# Mutating a nanobody against an Elizabethkingia DUF6520 protein

A glutamate on one strand of the target, a DUF6520 family protein from Elizabethkingia, held its negative charge against two arginines of the starting nanobody. Around it lay more acidic side chains, a few hydrophobic ones and a loop with backbone available for hydrogen bonding.

Target sequence: MILPAAIMLAAVGGAFATQMSKTTLILEDGAYFDSAVEECIKPSPEVKCQPDPTSTSCTWFDGTTTHNLKRYVNQTECGIQLFKPE

Starting nanobody: DVQLVESGGGLVQAGGSLRVSCAASGRTSSTRIMGWFRQAPGKEREFVAAIRWLLGRTYYADSVKGRFTISRDSAKNTVYLQMNSLKPEDTAVYYCAASLKADKRWIRLPDFYDYWGQGTQVTVSS

Folding the sequences together gives this model.
Amino acid sequence: MILPAAIMLAAVGGAFATQMSKTTLILEDGAYFDSAVEECIKPSPEVKCQPDPTSTSCTWFDGTTTHNLKRYVNQTECGIQLFKPE
Amino acid sequence: DVQLVESGGGLVQAGGSLRVSCAASGRTSSTRIMGWFRQAPGKEREFVAAIRWLLGRTYYADSVKGRFTISRDSAKNTVYLQMNSLKPEDTAVYYCAASLKADKRWIRLPDFYDYWGQGTQVTVSS
Repeated sequence: MILPAAIMLAAVGGAFATQMSKTTLILEDGAYFDSAVEECIKPSPEVKCQPDPTSTSCTWFDGTTTHNLKRYVNQTECGIQLFKPE
Repeated sequence: DVQLVESGGGLVQAGGSLRVSCAASGRTSSTRIMGWFRQAPGKEREFVAAIRWLLGRTYYADSVKGRFTISRDSAKNTVYLQMNSLKPEDTAVYYCAASLKADKRWIRLPDFYDYWGQGTQVTVSS
């Protein structure tokens, strides 16, 4: 559904909207690897990111460089890329 | 969750040396950064030095660089501040602090630190 043309035109639209609105958002604190100190760093204050892909990467500007934020795994390891909620 | 106890303060003449220590206990495994601050009467608490726990990267206030050395003994959960070439201006209560956060941009700010010791007095006479 659309019915062929009517994504938003159904005489009763509730079922479609209900199915699409039930997303549970799980956020985590993003991190980046700082090669100068050889550690995985969470910014302070924290930047909330999600692992489920969206059209927007989770990023953070440190005043000089924009970092793509990743999952914090441990003090020496960052993990998968993270995303901003839509 | 983390307790910090400073020791080693005292009276020393200008030009002398002194080492203060900070023993950490409790849930120390999550500590990322430890630091020293100092406070003279009537003044705000001032950053002195910090050390990253994992690999030992150090940071110093400009006023103490070249004279003070921060170090750690990870087996004893203890951080040290070796103070050389002491001046009357170094007179203060020296506080140990610990942070669970790793962001180096805020390492010089007291609000970055989650746990504090009671302080140890250092007095430098002329």

All structures and outcomes described here were computed predictions, and none was tested experimentally. Residues are numbered sequentially along each chain, without an antibody numbering scheme, and belong to the nanobody unless marked as the target's.

At the start, all three binding loops touched the site. Arg32 in CDR1 and Arg52 in CDR2 formed the salt bridges to target Glu39, while Leu54 and Leu55 rested against target Glu39 and Glu38, respectively. In CDR3, Lys104 paired with target Asp34, and Asp103, Arg105 and Trp106 hydrogen bonded to the backbone of target Ser44. Each round mutated the running best, initially this design, and was compared with it.

## Round 1: alanine 102 to serine, aspartate 103 to asparagine, arginine 105 to threonine

The triple mutant was a poorer predicted binder. Ala102 had touched target Ile41, Asp103 target Pro43 and Ser44, and Arg105 target Trp60 and Asp62. The mutant could not be placed reliably on the target. Threonine may have lacked arginine's reach, but no single mutation could be blamed.

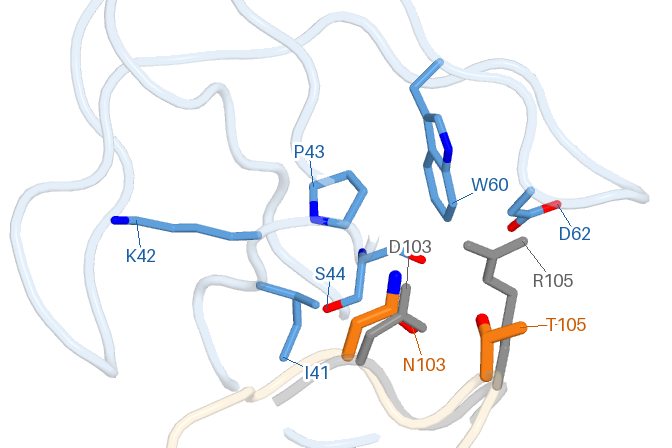
Aspartate 103 to asparagine and arginine 105 to threonine, overlaid on the earlier pose near target Ser44 and Trp60, with old side chains gray, new ones orange and target residues blue. In every panel, a dashed line is a polar contact in that particular model; a bond that most other predictions lack is treated as absent in the text.

## Round 2: leucine 54 to isoleucine

This mutation was expected to give a weaker binder. Leu54 had lain against target Glu39, and no dependable pose emerged with isoleucine. The two side chains are equal in size, but isoleucine branches nearer the backbone, which suggested that shape mattered here.

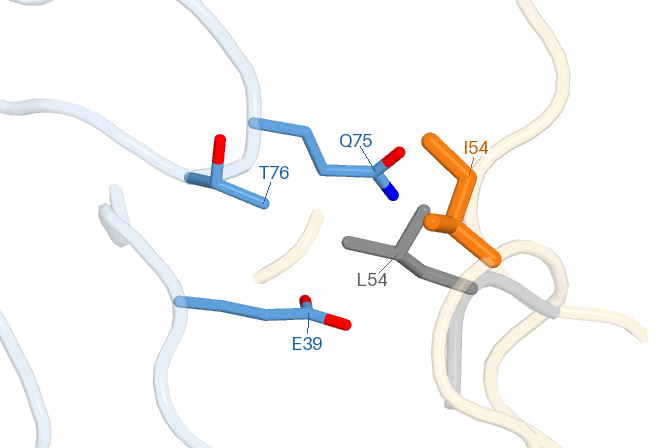
Leucine 54 to isoleucine, beside target Glu39, Gln75 and Thr76.

## Round 3: serine 29 to proline, leucine 54 to valine, tyrosine 59 to aspartate

Together these made a poorer predicted binder, with an uncertain pose. Ser29 had made no consistent contact, and Tyr59 had only grazed target Val37. Shortening Leu54 may have cost packing against target Glu39, although a stiffened CDR1 or added negative charge could also have hurt.

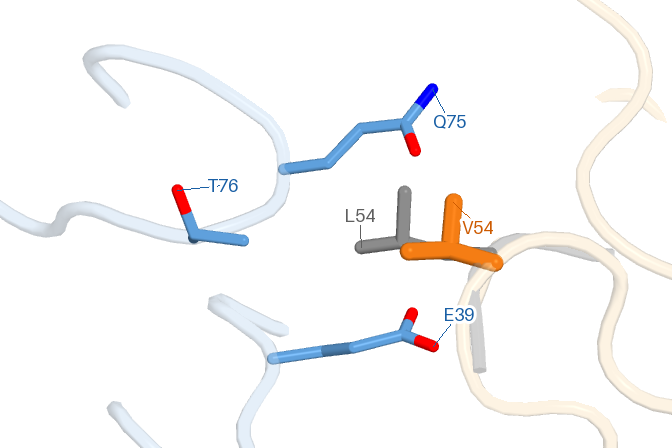
Leucine 54 to valine, overlaid on the earlier pose near target Glu39 and Gln75.

## Round 4: arginine 52 to lysine

Despite keeping the charge, lysine gave a poorer predicted binder. Arg52 had both leaned on target Val37 and paired with target Glu39. The mutant had no reliable placement, perhaps because lysine's amine cannot reproduce the flat surface and multiple hydrogen bonds of arginine's guanidinium group.

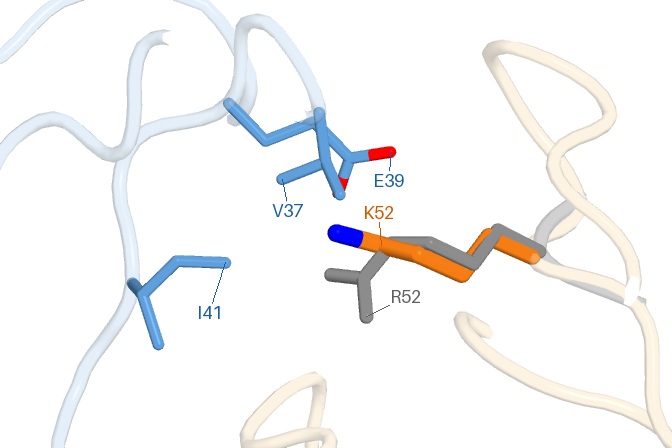
Arginine 52 to lysine, overlaid on the earlier pose near target Val37 and Glu39.

## Round 5: threonine 31 to isoleucine, leucine 55 to alanine, lysine 101 to glutamate

The variant was expected to be a weaker binder, so the starting design remained the running best. Of the three residues, only Leu55 had made a substantial contact, with target Glu38. Trimming it, or reversing a charge near an acidic surface, might explain the unresolved pose.

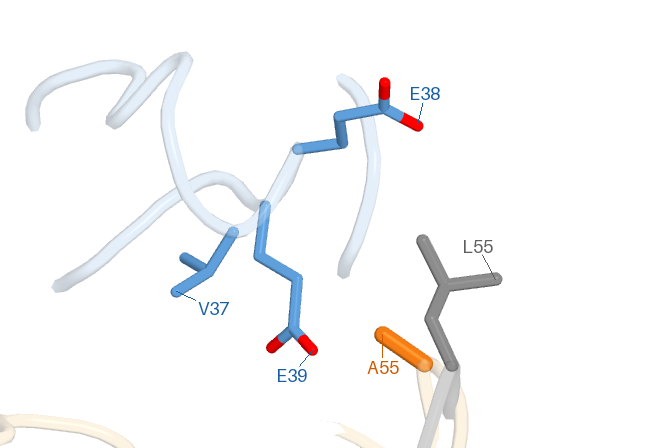
Leucine 55 to alanine, overlaid on the earlier pose near target Glu38.

## Round 6: lysine 104 to proline

Proline produced a far better predicted binder and was carried forward. The salt bridge from Lys104 to target Asp34 disappeared, and Pro104 only brushed target Tyr32, Asp34 and Ile41, so these contacts did not explain the gain. Proline restricts the backbone and may have held CDR3 in a suitable shape.

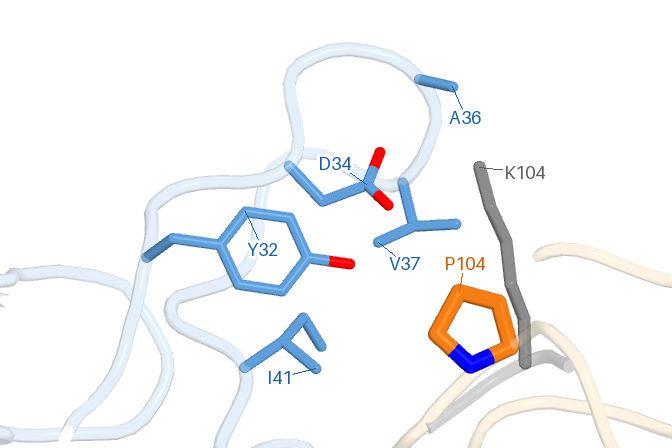
Lysine 104 to proline, beside target Tyr32, Asp34 and Ile41.

## Round 7: arginine 32 to asparagine

Against the new running best, this was a far poorer predicted binder. Arg32 had paired with target Glu39 and touched target Gln75. The mutant could not be positioned with confidence, plausibly because short, neutral asparagine gave up the salt bridge without compensation.

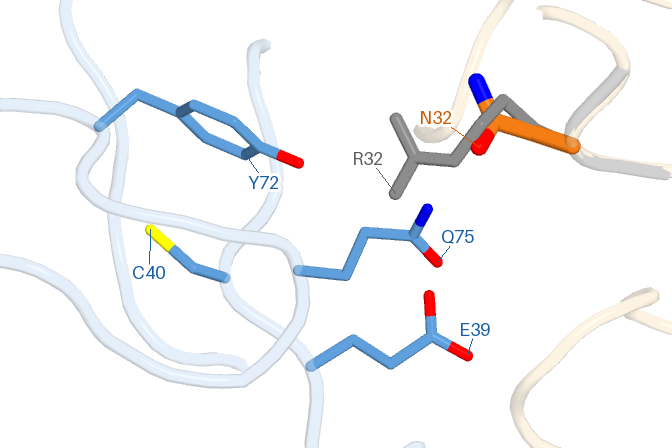
Arginine 32 to asparagine, overlaid on the earlier pose near target Glu39 and Gln75.

## Round 8: arginine 32 to asparagine, leucine 54 to isoleucine, arginine 57 to tyrosine

A much weaker binder was expected from this combination, which had no trustworthy pose. Arg57 had hydrogen bonded to the backbone of target Ala36 and rested on target Val37. Since the other two mutations had each been unfavorable alone, the result said little about tyrosine.

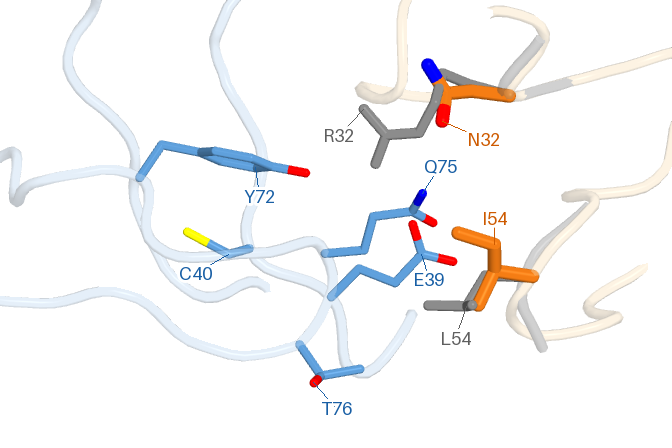
Arginine 32 to asparagine and leucine 54 to isoleucine, overlaid on the earlier pose near target Glu39 and Gln75.

## Round 9: arginine 52 to valine, tyrosine 59 to phenylalanine, arginine 105 to serine

The result was a far poorer predicted binder that could not be placed reliably. Arg52 had paired with target Glu39, while Arg105 had touched target Trp60 and bonded to the target backbone at Ser44 and Asp62. Losing two long, positive side chains probably mattered more than losing a peripheral hydroxyl, though the effects were not separated.

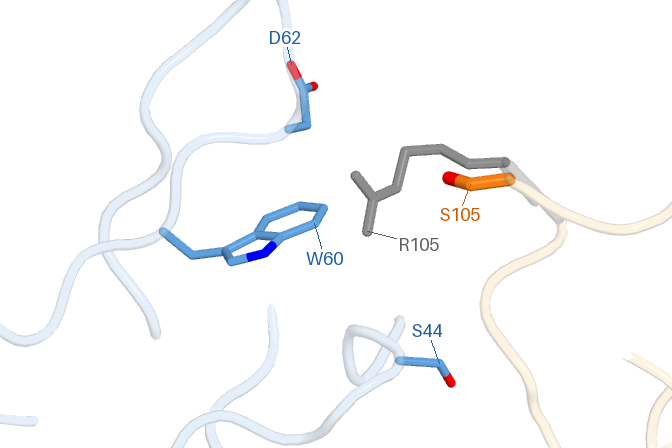
Arginine 105 to serine, overlaid on the earlier pose near target Ser44, Trp60 and Asp62.

## Round 10: arginine 52 to lysine

With Pro104 present, this mutation was expected to give a much weaker binder. The pose was uncertain, as in round 4, again suggesting that charge alone could not replace arginine's fit against target Val37 and Glu39.

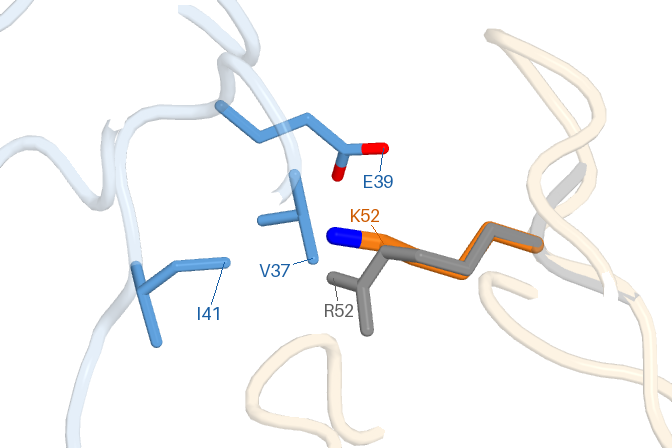
Arginine 52 to lysine, overlaid on the earlier pose near target Val37, Glu39 and Ile41.

## Round 11: leucine 55 to isoleucine, proline 104 to lysine, leucine 109 to serine

These mutations yielded a far poorer predicted binder with no settled pose. Leu55 had touched target Glu38, whereas Leu109 had no lasting target contact. Undoing the proline from round 6 could account for the decline, but the other mutations may have contributed.

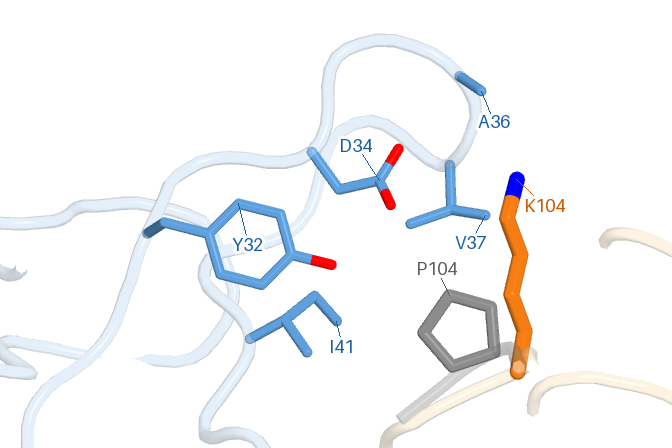
Proline 104 to lysine, overlaid on the earlier pose near target Asp34 and Ile41.

## Round 12: arginine 32 to asparagine, leucine 55 to serine, arginine 57 to tyrosine

This variant was a better predicted binder, and all three mutations entered the running best. Asn32 gave up the salt bridge to target Glu39 but hydrogen bonded to target Gln75. Where leucine had touched target Glu38, Ser55 sat against target Glu39 and bonded to it through both backbone and side chain. Tyr57 kept the contact with target Val37 but lost the bond to target Ala36. Arg52 also gained packing against target Glu39, and Pro104 against target Ile41.

Round 8 had shared Asn32 and Tyr57, so the difference lay in keeping Leu54, introducing Ser55, or both. Serine's hydrogen bonds may have satisfied the carboxylate that Arg32 had left.

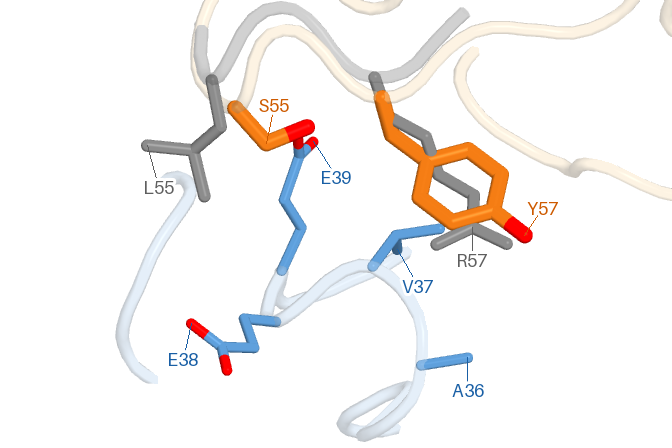
Leucine 55 to serine and arginine 57 to tyrosine, beside target Val37, Glu38 and Glu39.

## Round 13: arginine 52 to leucine, serine 55 to histidine, arginine 105 to asparagine

The mutant was expected to be a far weaker binder. It replaced two polar partners of target Glu39, along with the arginine that had reached target Ser44, Trp60 and Asp62. Disturbing both patches at once probably explained why no reliable pose was found.

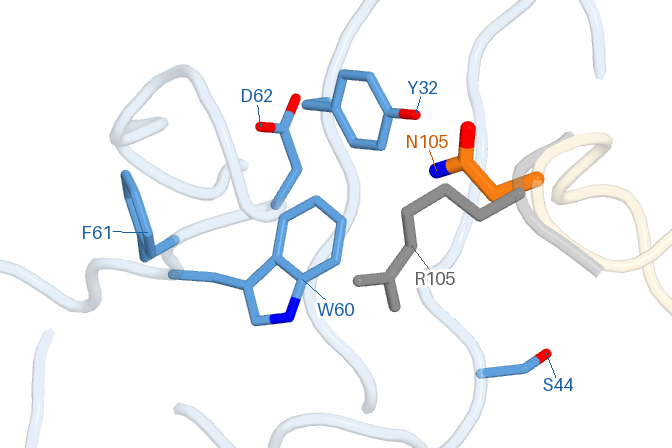
Arginine 105 to asparagine, overlaid on the earlier pose near target Ser44, Trp60 and Asp62.

## Round 14: tyrosine 57 to arginine

Restoring arginine made a far poorer predicted binder, of uncertain placement. This single reversal showed that Tyr57 mattered in the running best. Its ring may have covered hydrophobic target Val37 more steadily than flexible arginine, although arginine had touched the same residue earlier.

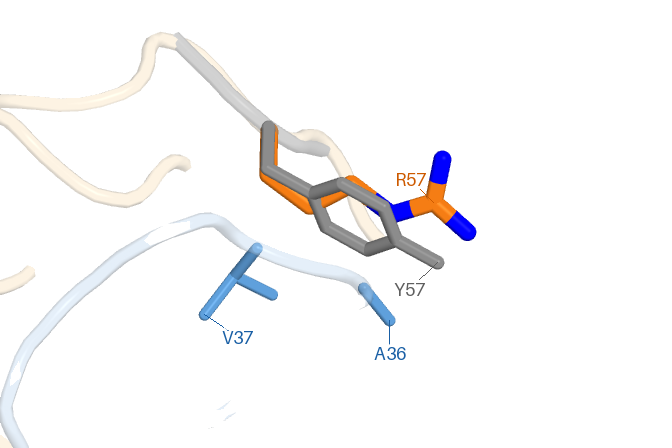
Tyrosine 57 to arginine, overlaid on the earlier pose near target Ala36 and Val37.

## Round 15: asparagine 32 to serine, serine 55 to arginine, arginine 105 to valine

A weaker binder was expected here, though the variant retained a pose. Ser32 lost the bond to target Gln75. Arg55 lay against target Glu38 and bonded to its backbone, replacing serine's bonds to target Glu39. Val105 still touched target Trp60 but no longer reached target Ser44 or Asp62. Packing was also lost between Arg52 and target Glu39, and between Trp106 and target Ser44, suggesting a generally looser interface.

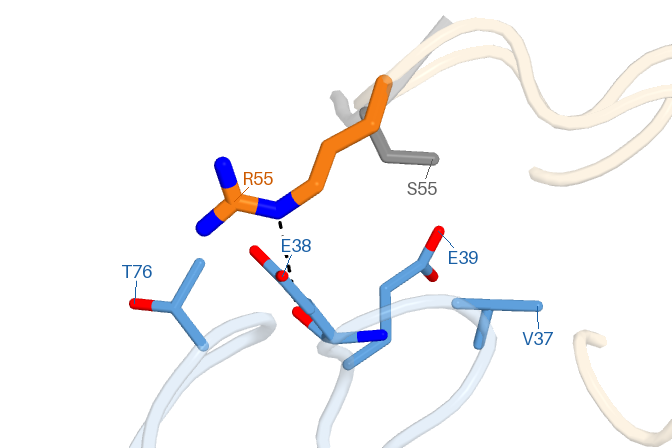
Serine 55 to arginine, beside target Glu38 and Glu39.

## Round 16: leucine 54 to phenylalanine, lysine 101 to arginine, proline 104 to alanine

This set gave a far poorer predicted binder without a dependable pose. Leu54 had fitted against target Glu39 and Gln75, and Pro104 against target Ile41, while Lys101 had only skimmed target Ser44. Phenylalanine may have been too bulky, or alanine may have relaxed CDR3.

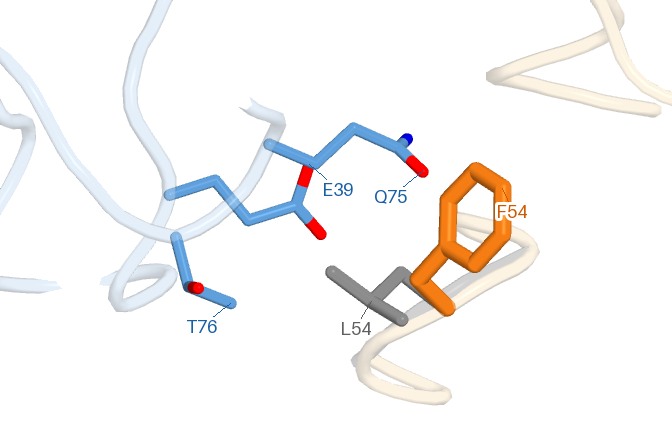
Leucine 54 to phenylalanine, overlaid on the earlier pose near target Glu39 and Gln75.

## Round 17: serine 55 to tyrosine

Tyrosine was expected to make a much weaker binder, and its placement was unresolved. Both residues carry a hydroxyl, but tyrosine holds it far from the backbone on a large ring, which probably prevented the close hydrogen bonding that Ser55 had made with target Glu39.

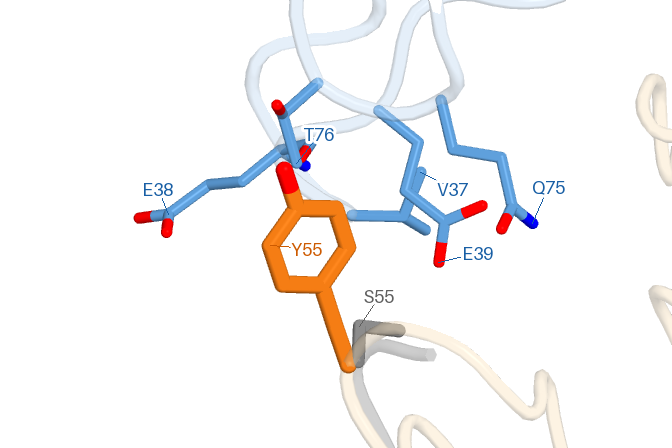
Serine 55 to tyrosine, overlaid on the earlier pose near target Glu38 and Glu39.

## Round 18: arginine 52 to glutamine

The glutamine variant was a far poorer predicted binder and lacked a reliable pose. Glutamine can donate hydrogen bonds, but being neutral it could not preserve the salt bridge to target Glu39, and being shorter it may have missed target Val37.

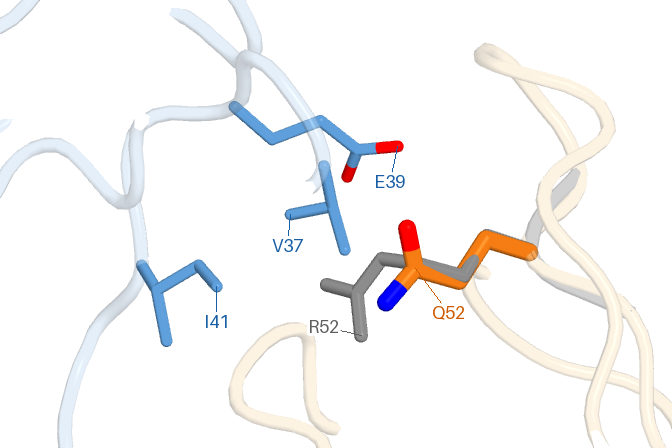
Arginine 52 to glutamine, overlaid on the earlier pose near target Val37 and Glu39.

## Round 19: aspartate 103 to serine

A much weaker binder was expected from this mutation. Asp103 had nestled against target Pro43 and Ser44 and bonded to the latter's backbone. With the new pose uncertain, one possible reason was that serine's shorter side chain could not match the carboxylate as a hydrogen bond acceptor.

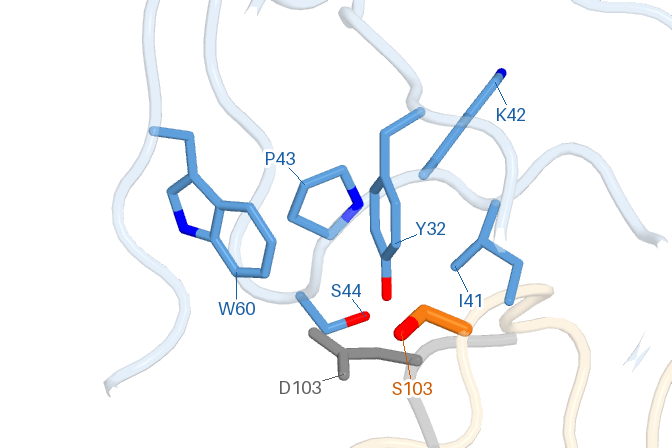
Aspartate 103 to serine, overlaid on the earlier pose near target Pro43 and Ser44.

## The final design and what the target favored

The best design overall came from round 12 and was a far better predicted binder than the start, with a moderately confident modelled interface. It carried arginine 32 to asparagine, leucine 55 to serine, arginine 57 to tyrosine and lysine 104 to proline.

Final nanobody: DVQLVESGGGLVQAGGSLRVSCAASGRTSSTNIMGWFRQAPGKEREFVAAIRWLSGYTYYADSVKGRFTISRDSAKNTVYLQMNSLKPEDTAVYYCAASLKADPRWIRLPDFYDYWGQGTQVTVSS

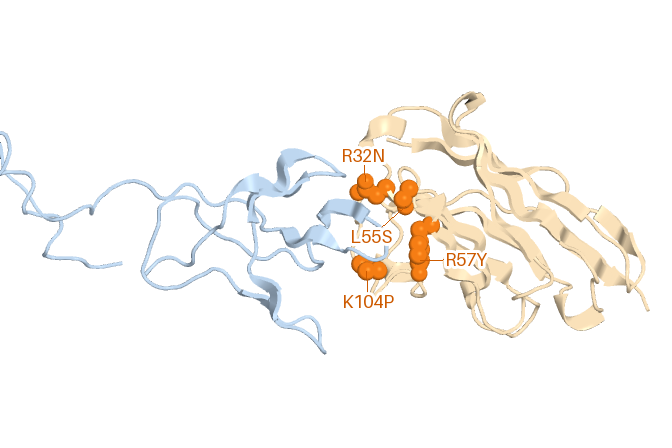
The final complex, with the target pale blue, the nanobody pale orange and the side chains that differ from the start as orange spheres.

The predictions favored surrounding target Glu39 with arginine at 52 for a salt bridge, leucine at 54 for packing and a small hydrogen bonding residue, serine, at 55. Alongside them, aromatic Tyr57 covered target Val37. Asn32 bonded to target Gln75, but was favored only in company with Leu54, Ser55 and Tyr57.

In CDR3, they favored proline at 104 against target Ile41 and aspartate at 103 against the backbone of target Ser44. Arg105 and Trp106 bonded to that backbone too, although the former was never mutated alone and the latter never mutated at all.

The predictions argued against replacing Arg52, even with lysine, against branching near the backbone at 54, and against bulky replacements for Ser55. Nor did they reward positive charge for its own sake: despite the acidic site, the best design had shed three basic side chains, which suggested that shape and well placed hydrogen bonds counted for more.